Target, a bacterial nucleotidyltransferase domain-containing protein: MNKKAAVNVASRKYNPREKISRRAINSVVQRIISHYDVEKIILFGSYAYGNPMEGSDVDILVVMNHNKTNNRKQMFEISRMLAPREFPMDIIVRTPNDIQTRIPQGDWFLKDIVEKGLILFDRTR

Starting minibinder, 91 residues: MLDLEAFNLIRLSPEEAERLKREAGDRYEILEAFEDERGNSLELFQLPDGGTYVLGRRADGSEEVFYIPEDDDAAFWALLKAFRRLARAQR

Modelled complex:
């Protein structure tokens, strides 16, 4: 428990009373795109739409194709690559096909992210 | 303490929970954890295959394990937020 928890918890430099800087967020984005063939990364949640409160985490959607058995497996691999994390971050993985198919089928959560989120990385740009 | 019944989760039977723990051993990753002053605890964890679960343990030693459906990003995200709110309230 203790060793795996330390791997997933932000380093001792993390101060939950301070807002996480865009520079710090972009640094993580660069680490992800340097290890994976990513189509798009979208910031959502309070850091994209609102005024993040003390202790708010950073929420990102990573849009990518992958050969893992499911998206949670790919998320797990990304989380291991990023460990130890410098700040709390929530990662959701979806494929481009998921984006194209699930939103028309009524996935309001994914629709909100795509429509309201802030694009941090887009391979076509 | 977090009301897990408010989330769209699948409760594991005691037999399923025991098999999960045996299969996981020490290879799981803890995404979030919380323990209150009375010794009740919650752990949000993930196995290497991507399976994602919540383990609730009461101070008396009783346990429940819930599975978070793979295709329900909203439930997963809401749980992550709920854990963070609990941690924030402790500070």
């Amino acid at each position: 428990m203790n060793k795996k928890a330390a791997v997933n918890v932000a380093s001792r430099k993390y101060n939950p009373r301070e807002k996480i800087s865009r520079r710090a967020i972009n640094s993580v984005v660069q680490r992800i795109i340097s290890h994976y063939d990513v189509e798009k990364i979208i910031l959502f949640g309070s850091y994209a739409y609102g005024n993040p409160m003390e202790g708010s985490d950073v929420d990102i959607l990573v849009v990518m194709n992958h050969n893992k058995t499911n998206n949670r497996k790919q998320m797990f691999e990304i989380s291991r690559m990023l460990a130890p994390r410098e700040f709390p971050m929530d990662i959701i993985v979806r494929t481009p096909n998921d984006i194209q198919t699930r939103i028309p089928q009524g996935d309001w959560f994914l629709k909100d992210i795509v429509e309201k989120g802030l694009i941090l990385f887009d391979r076509t740009r | 303490m977090l009301d897990l019944e408010a989330f769209n989760l699948i409760r594991l039977s005691p037999e399923e929970a025991e098999r999960l723990k045996r299969e996981a051993g020490d290879r799981y990753e803890i995404l979030e954890a919380f323990e209150d002053e009375r010794g009740n605890s919650l752990e949000l964890f993930q196995l290497p295959d991507g399976g994602t679960y919540v383990l609730g343990r009461r101070a008396d030693g009783s346990e429940e394990v819930f599975y978070i459906p793979e295709d329900d990003d909203a439930a997963f995200w809401a749980l992550l937020k709920a854990f963070r709110r609990l941690a924030r309230a402790q500070r």

The site combined a hydrophobic surface (target F44, M75, F76, I92, W108 and F109) with basic R72 and R94 and an acidic cluster of D57, D59 and D90. The binder's second helix lay across it, with D73 paired to target R94, W77 against target F44 and F109, and K81 and R84 facing the acids. All structures and effects on binding here were predictions from computer-built interfaces, not measurements.

The L31P edit underperformed the starting design in silico. Binder L31, in the first strand, had only grazed target N8 and M75, and proline made no lasting contact. The pose shifted, and binder Q46 lost its hydrogen bond to the target R72 backbone. Proline lacks a backbone NH and may have distorted the strand.

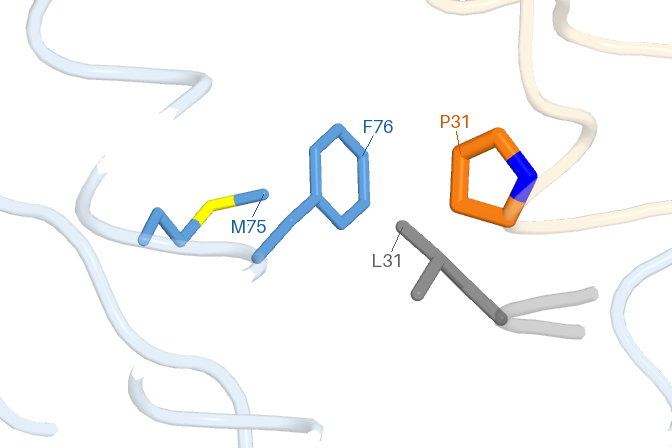
L31P near target M75 and F76, with the old side chain in gray, the new one in orange and target residues in blue. In every panel, a dashed line is a polar contact in that particular model; the description keeps to bonds found in a majority of the models.

Together, I68R, W77H and R91L were expected to reduce affinity sharply, and no reliable pose emerged. Binder W77 had packed on target F44 and F109 while hydrogen bonding to D59, a double role that the smaller histidine might fill poorly. But binder I68 had also made a backbone hydrogen bond to target R72, so the cause was uncertain. Binder R91 had hardly touched the target.

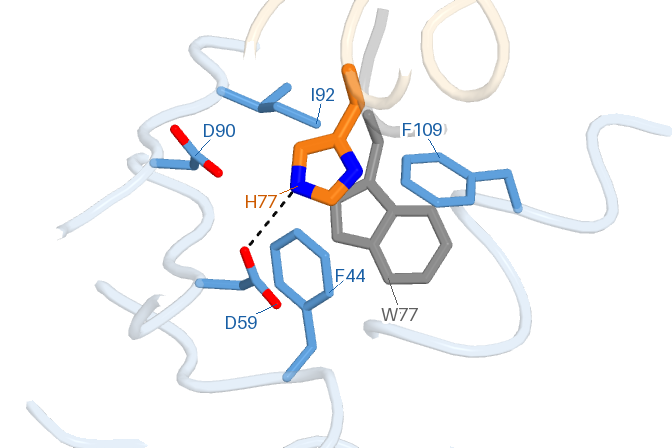
W77H with target F44, D59, D90, I92 and F109.

I30L left predicted affinity about the same. In the first strand, isoleucine had only brushed target N8, whereas leucine rested on K3, K4 and A5. Extra contact with the target's N-terminal segment apparently counted for little on its own.

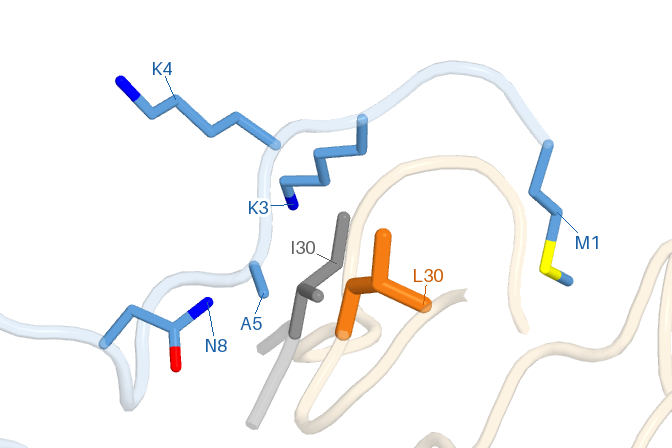
I30L with target M1, K3, K4, A5 and N8.

The D73E variant underperformed dramatically in silico and could not be placed with confidence. Binder D73, on the second helix, had formed a salt bridge with target R94 while tucked against I92 and F109. Glutamate keeps the charge but adds a methylene, which suggested that the carboxylate's exact reach mattered.

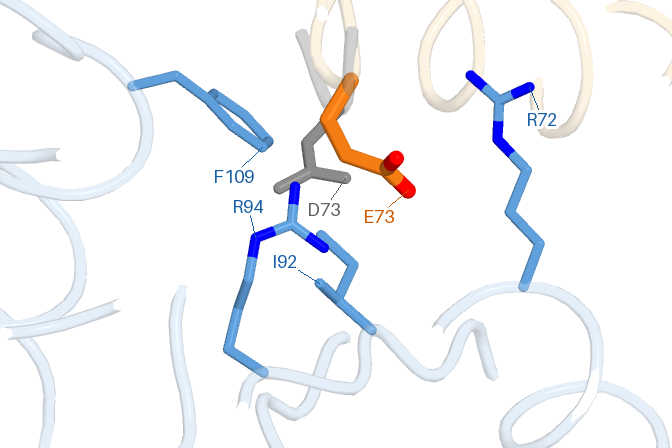
D73E with target R72, I92, R94 and F109.

Combining P48W, G50K and L80K was expected to reduce affinity. Binder P48, in a loop, had made a backbone hydrogen bond to target K73, and G50 had lain at the fringe of N70, R72 and K73. Neither replacement held a contact, and binder E29, Q46 and D49 lost interactions too. The new K80 formed a salt bridge with target D90, which did not rescue the variant.

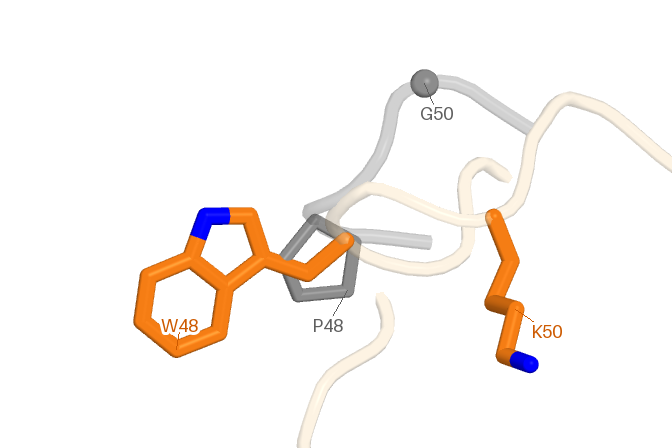
P48W and G50K, with the old binder overlaid on the new pose and no target residue near enough to draw.

The variant with I30L, A74F and F76Y outperformed the starting design in silico and became the parent sequence. On the second helix, binder F74 met target W108 and F109 as alanine had, but offered them an aromatic ring. Binder Y76 kept target R72 and M75 while losing I92. Binder L30 packed on target K4 and A6, and the backbones of L30 and L31 hydrogen bonded to those of target V7 and N8, much like paired strands. Since I30L alone had been neutral, the helix edits probably contributed, though neither was isolated.

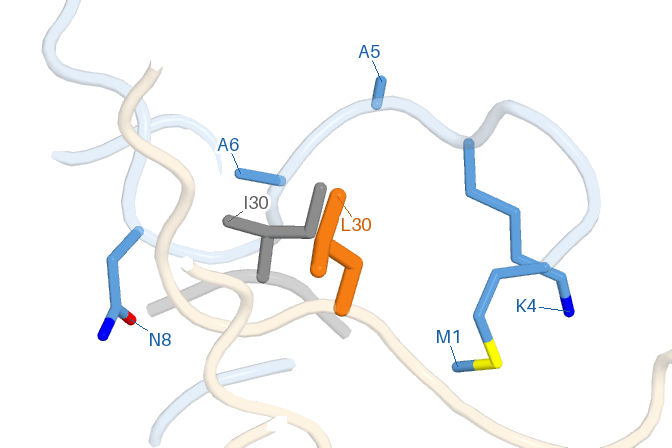
I30L with target M1, K4, A5, A6 and N8.

F45I made no appreciable difference to predicted affinity. Both side chains, on the binder's second strand, packed on target M1, so that contact did not seem to need a ring.

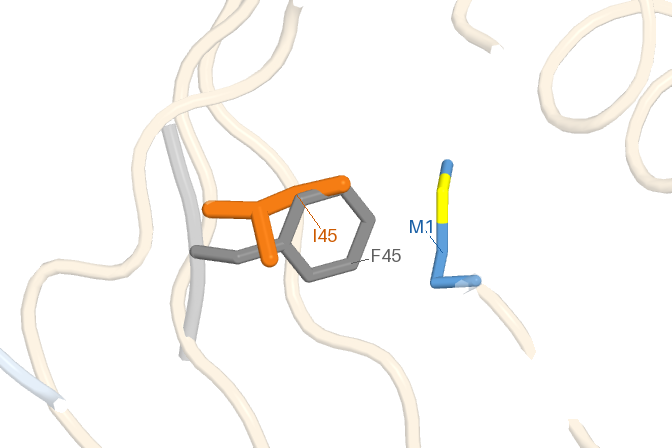
F45I beside target M1.

Q46L was expected to enhance affinity and was carried forward. Also on the second strand, glutamine had hydrogen bonded to the target R72 backbone and touched F76. Leucine gave up that bond and packed on both residues, plausibly a better match for an aromatic ring and the aliphatic stem of an arginine. Binder E70 also gained a salt bridge and a backbone hydrogen bond with target R94, while D26 and Y28 let go of target K4.

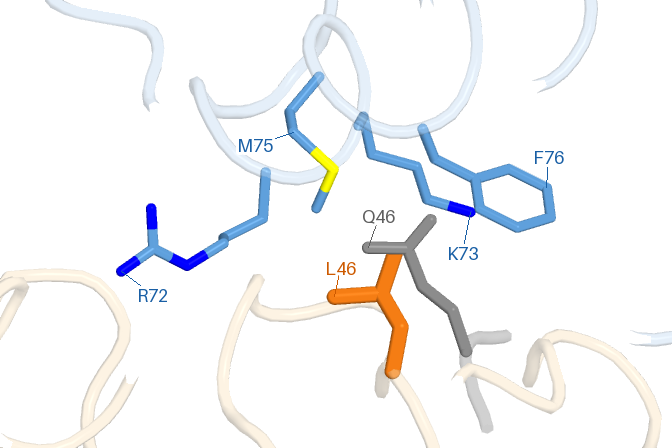
Q46L with target R72, K73, M75 and F76.

With L30I, G50K and D73I, the next variant underperformed the parent sequence in silico. Binder D73 had been forming salt bridges with both target R72 and R94. Isoleucine packed on I92, R94, F109 and L110 but could not balance those charges. Binder I30 also lost hold of target K3 and A5, and K50 only skimmed N70. The missing salt bridges were a likely cause, but not a proven one.

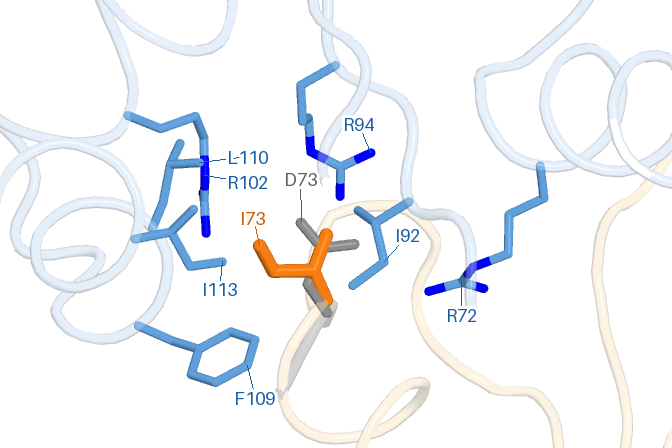
D73I with target R72, I92, R94, R102, F109, L110 and I113.

L30M performed on a par with the parent sequence in silico. Methionine lay on target K4 and A5 where leucine had lain on K3 and A5, so either hydrophobic side chain seemed adequate.

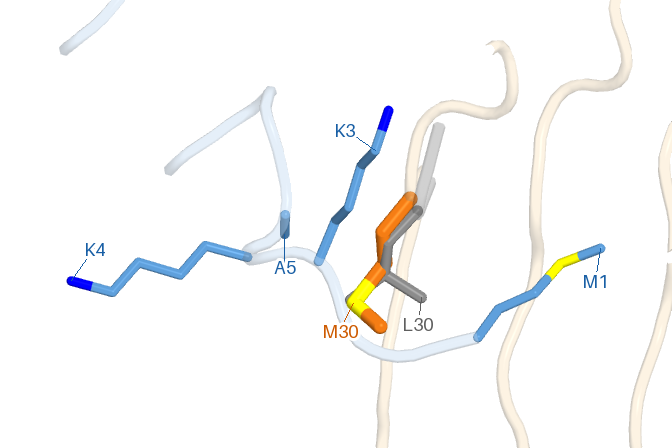
L30M with target M1, K3, K4 and A5.

F83I outperformed the parent sequence in silico and was kept. Neither residue at this position in the binder's second helix made a stable contact with the target, so contacts did not explain the gain. A change in the binder's own packing was one possibility.

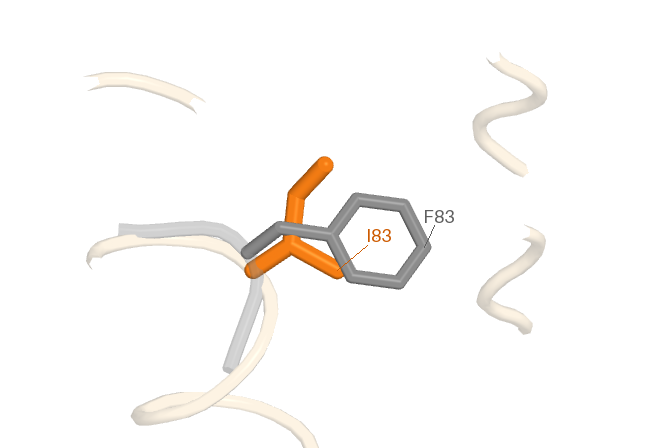
F83I, with no target residue near enough to draw.

Predicted affinity was essentially unchanged by A33N. This first-strand position stayed off the target with either side chain, and a new backbone hydrogen bond between binder L30 and target A6 brought no evident benefit.

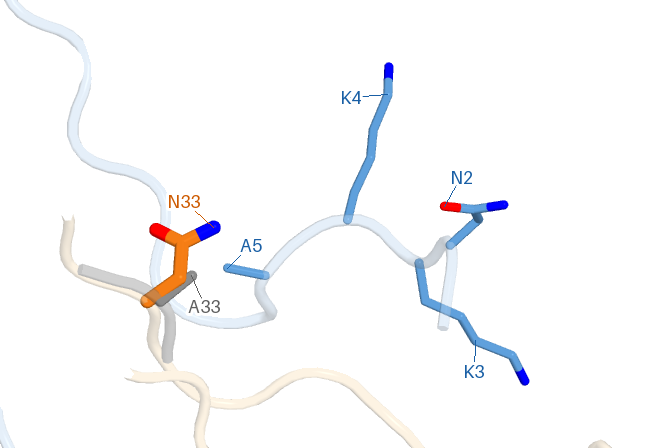
A33N with target N2, K3, K4 and A5.

R57I was likewise neutral in silico. Neither arginine nor isoleucine, on the binder's third strand, engaged the target consistently.

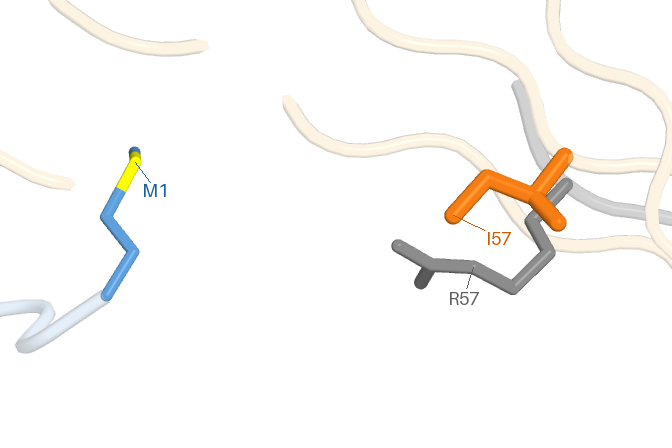
R57I with target M1.

A large drop in affinity was expected from E70A, D73Y and R84K together. Binder E70, in the loop before the second helix, had contacted target N70, N71 and R94, whereas alanine merely grazed R72. Binder Y73 packed on target R72, I92, R94 and F109 and hydrogen bonded to the V93 backbone, but formed no salt bridges. Binder K84 preserved the pairing with target D57 and D90, so suspicion fell mainly on removing both acids from beside the target's arginines.

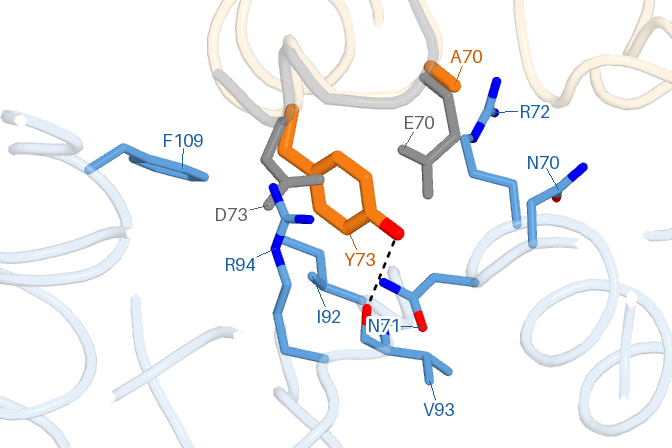
D73Y and E70A with target N70, N71, R72, I92, V93, R94 and F109.

The E29Q, P48S and D73Q variant underperformed by a wide margin in silico. Binder Q73 reached the target V93 backbone but lost the salt bridges to R72 and R94. Binder Q29 mostly withdrew from target F76, while S48 packed on that ring and moved its backbone hydrogen bond from target N70 to K73. The pose shifted, and binder L46 came off target R72. This again fitted a need for aspartate at 73, without isolating it.

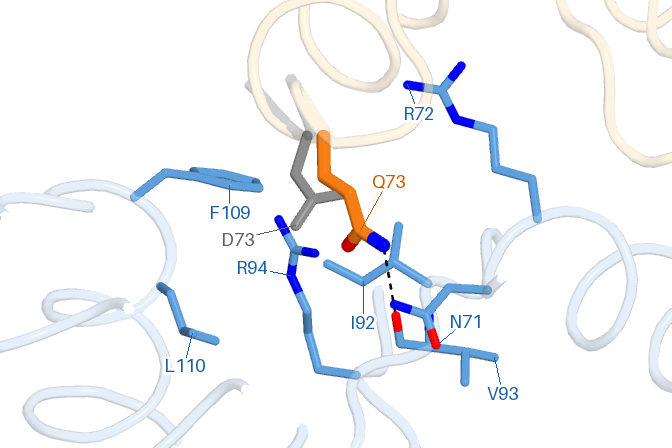
D73Q with target N71, R72, I92, V93, R94, F109 and L110.

L30Q, G50E and R88T were jointly expected to reduce affinity. Binder Q30 lost the packing on target K4 and A5, and E50 barely reached N70. Late in the second helix, binder R88 had hydrogen bonded to the backbone of target E54 and G55, which the much shorter threonine did not do. Salt bridges from binder E70 to target R94 and from binder D73 to target R72 also disappeared, leaving several possible causes.

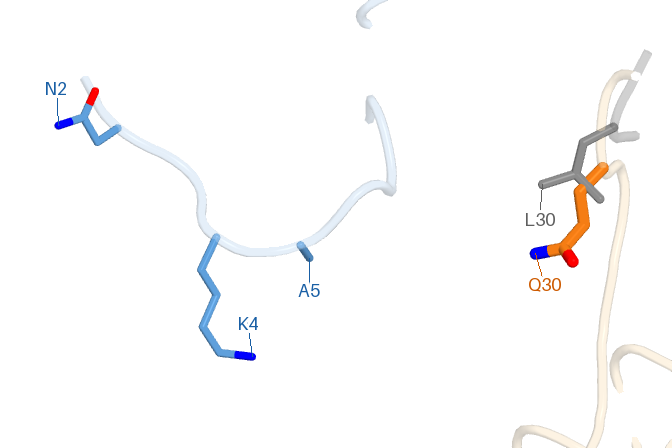
L30Q with target N2, K4 and A5.

The L30I, F74A and W77Y combination underperformed the parent sequence in silico. Binder Y77 retained tryptophan's partners, target F44, D59 and F109, and A74 still touched target W108 and F109, while I30 moved from target K4 and A5 to K3. The pose shifted, and binder L46 lost target R72. Smaller side chains at 74 and 77 may have filled the aromatic surface less well despite having the same neighbors.

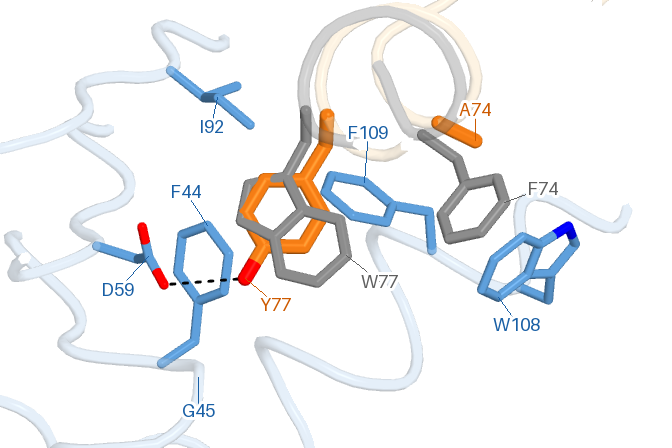
W77Y and F74A with target F44, G45, D59, I92, W108 and F109.

E35Q had no clear effect on predicted affinity. Neither side chain at this first-strand position held on to the target, although binder E70 picked up packing on target R72.

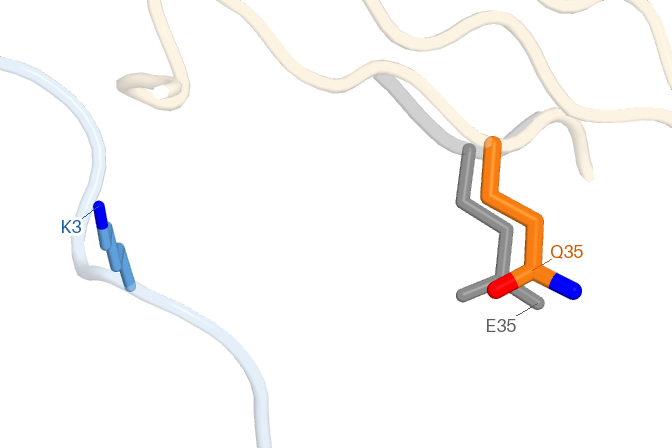
E35Q with target K3.

The best design carried I30L, Q46L, A74F, F76Y and F83I. It far outperformed the starting design in silico, and its interface was modeled with confidence.

Final sequence: MLDLEAFNLIRLSPEEAERLKREAGDRYELLEAFEDERGNSLELFLLPDGGTYVLGRRADGSEEVFYIPEDDDFAYWALLKAIRRLARAQR

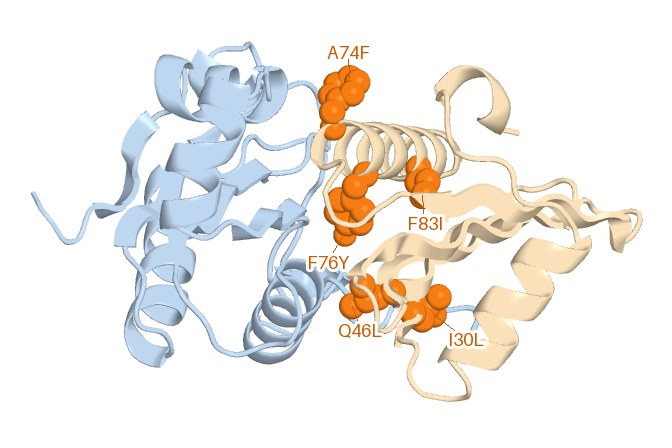
The final complex, with the target in pale blue, the binder in pale orange and side chains that differ from the start as orange spheres.

For this target, the predictions favored a helix that matched both the charges and the hydrophobic surface. Aspartate at binder 73 was the clearest requirement, pairing with target R72 and R94 with support from binder E70. Tryptophan at 77 covered target F44 and F109 while hydrogen bonding to D59. Aromatics at 74 and 76 met target W108/F109 and R72/M75 respectively, although the evidence for those three ring positions came from combined edits. Basic residues at 81 and 84 faced the target's acidic cluster, and R88 reached the backbone of target E54 and G55.

Outside that helix, the predictions favored leucine at binder 46 against target R72 and F76, and accepted leucine or methionine at 30. They also preferred isoleucine to phenylalanine at 83, for no reason visible at the interface. They argued against proline at 31 and against replacing D73, even with glutamate. More tentatively, they also disfavored shrinking W77, replacing P48 or putting a charged side chain at 50.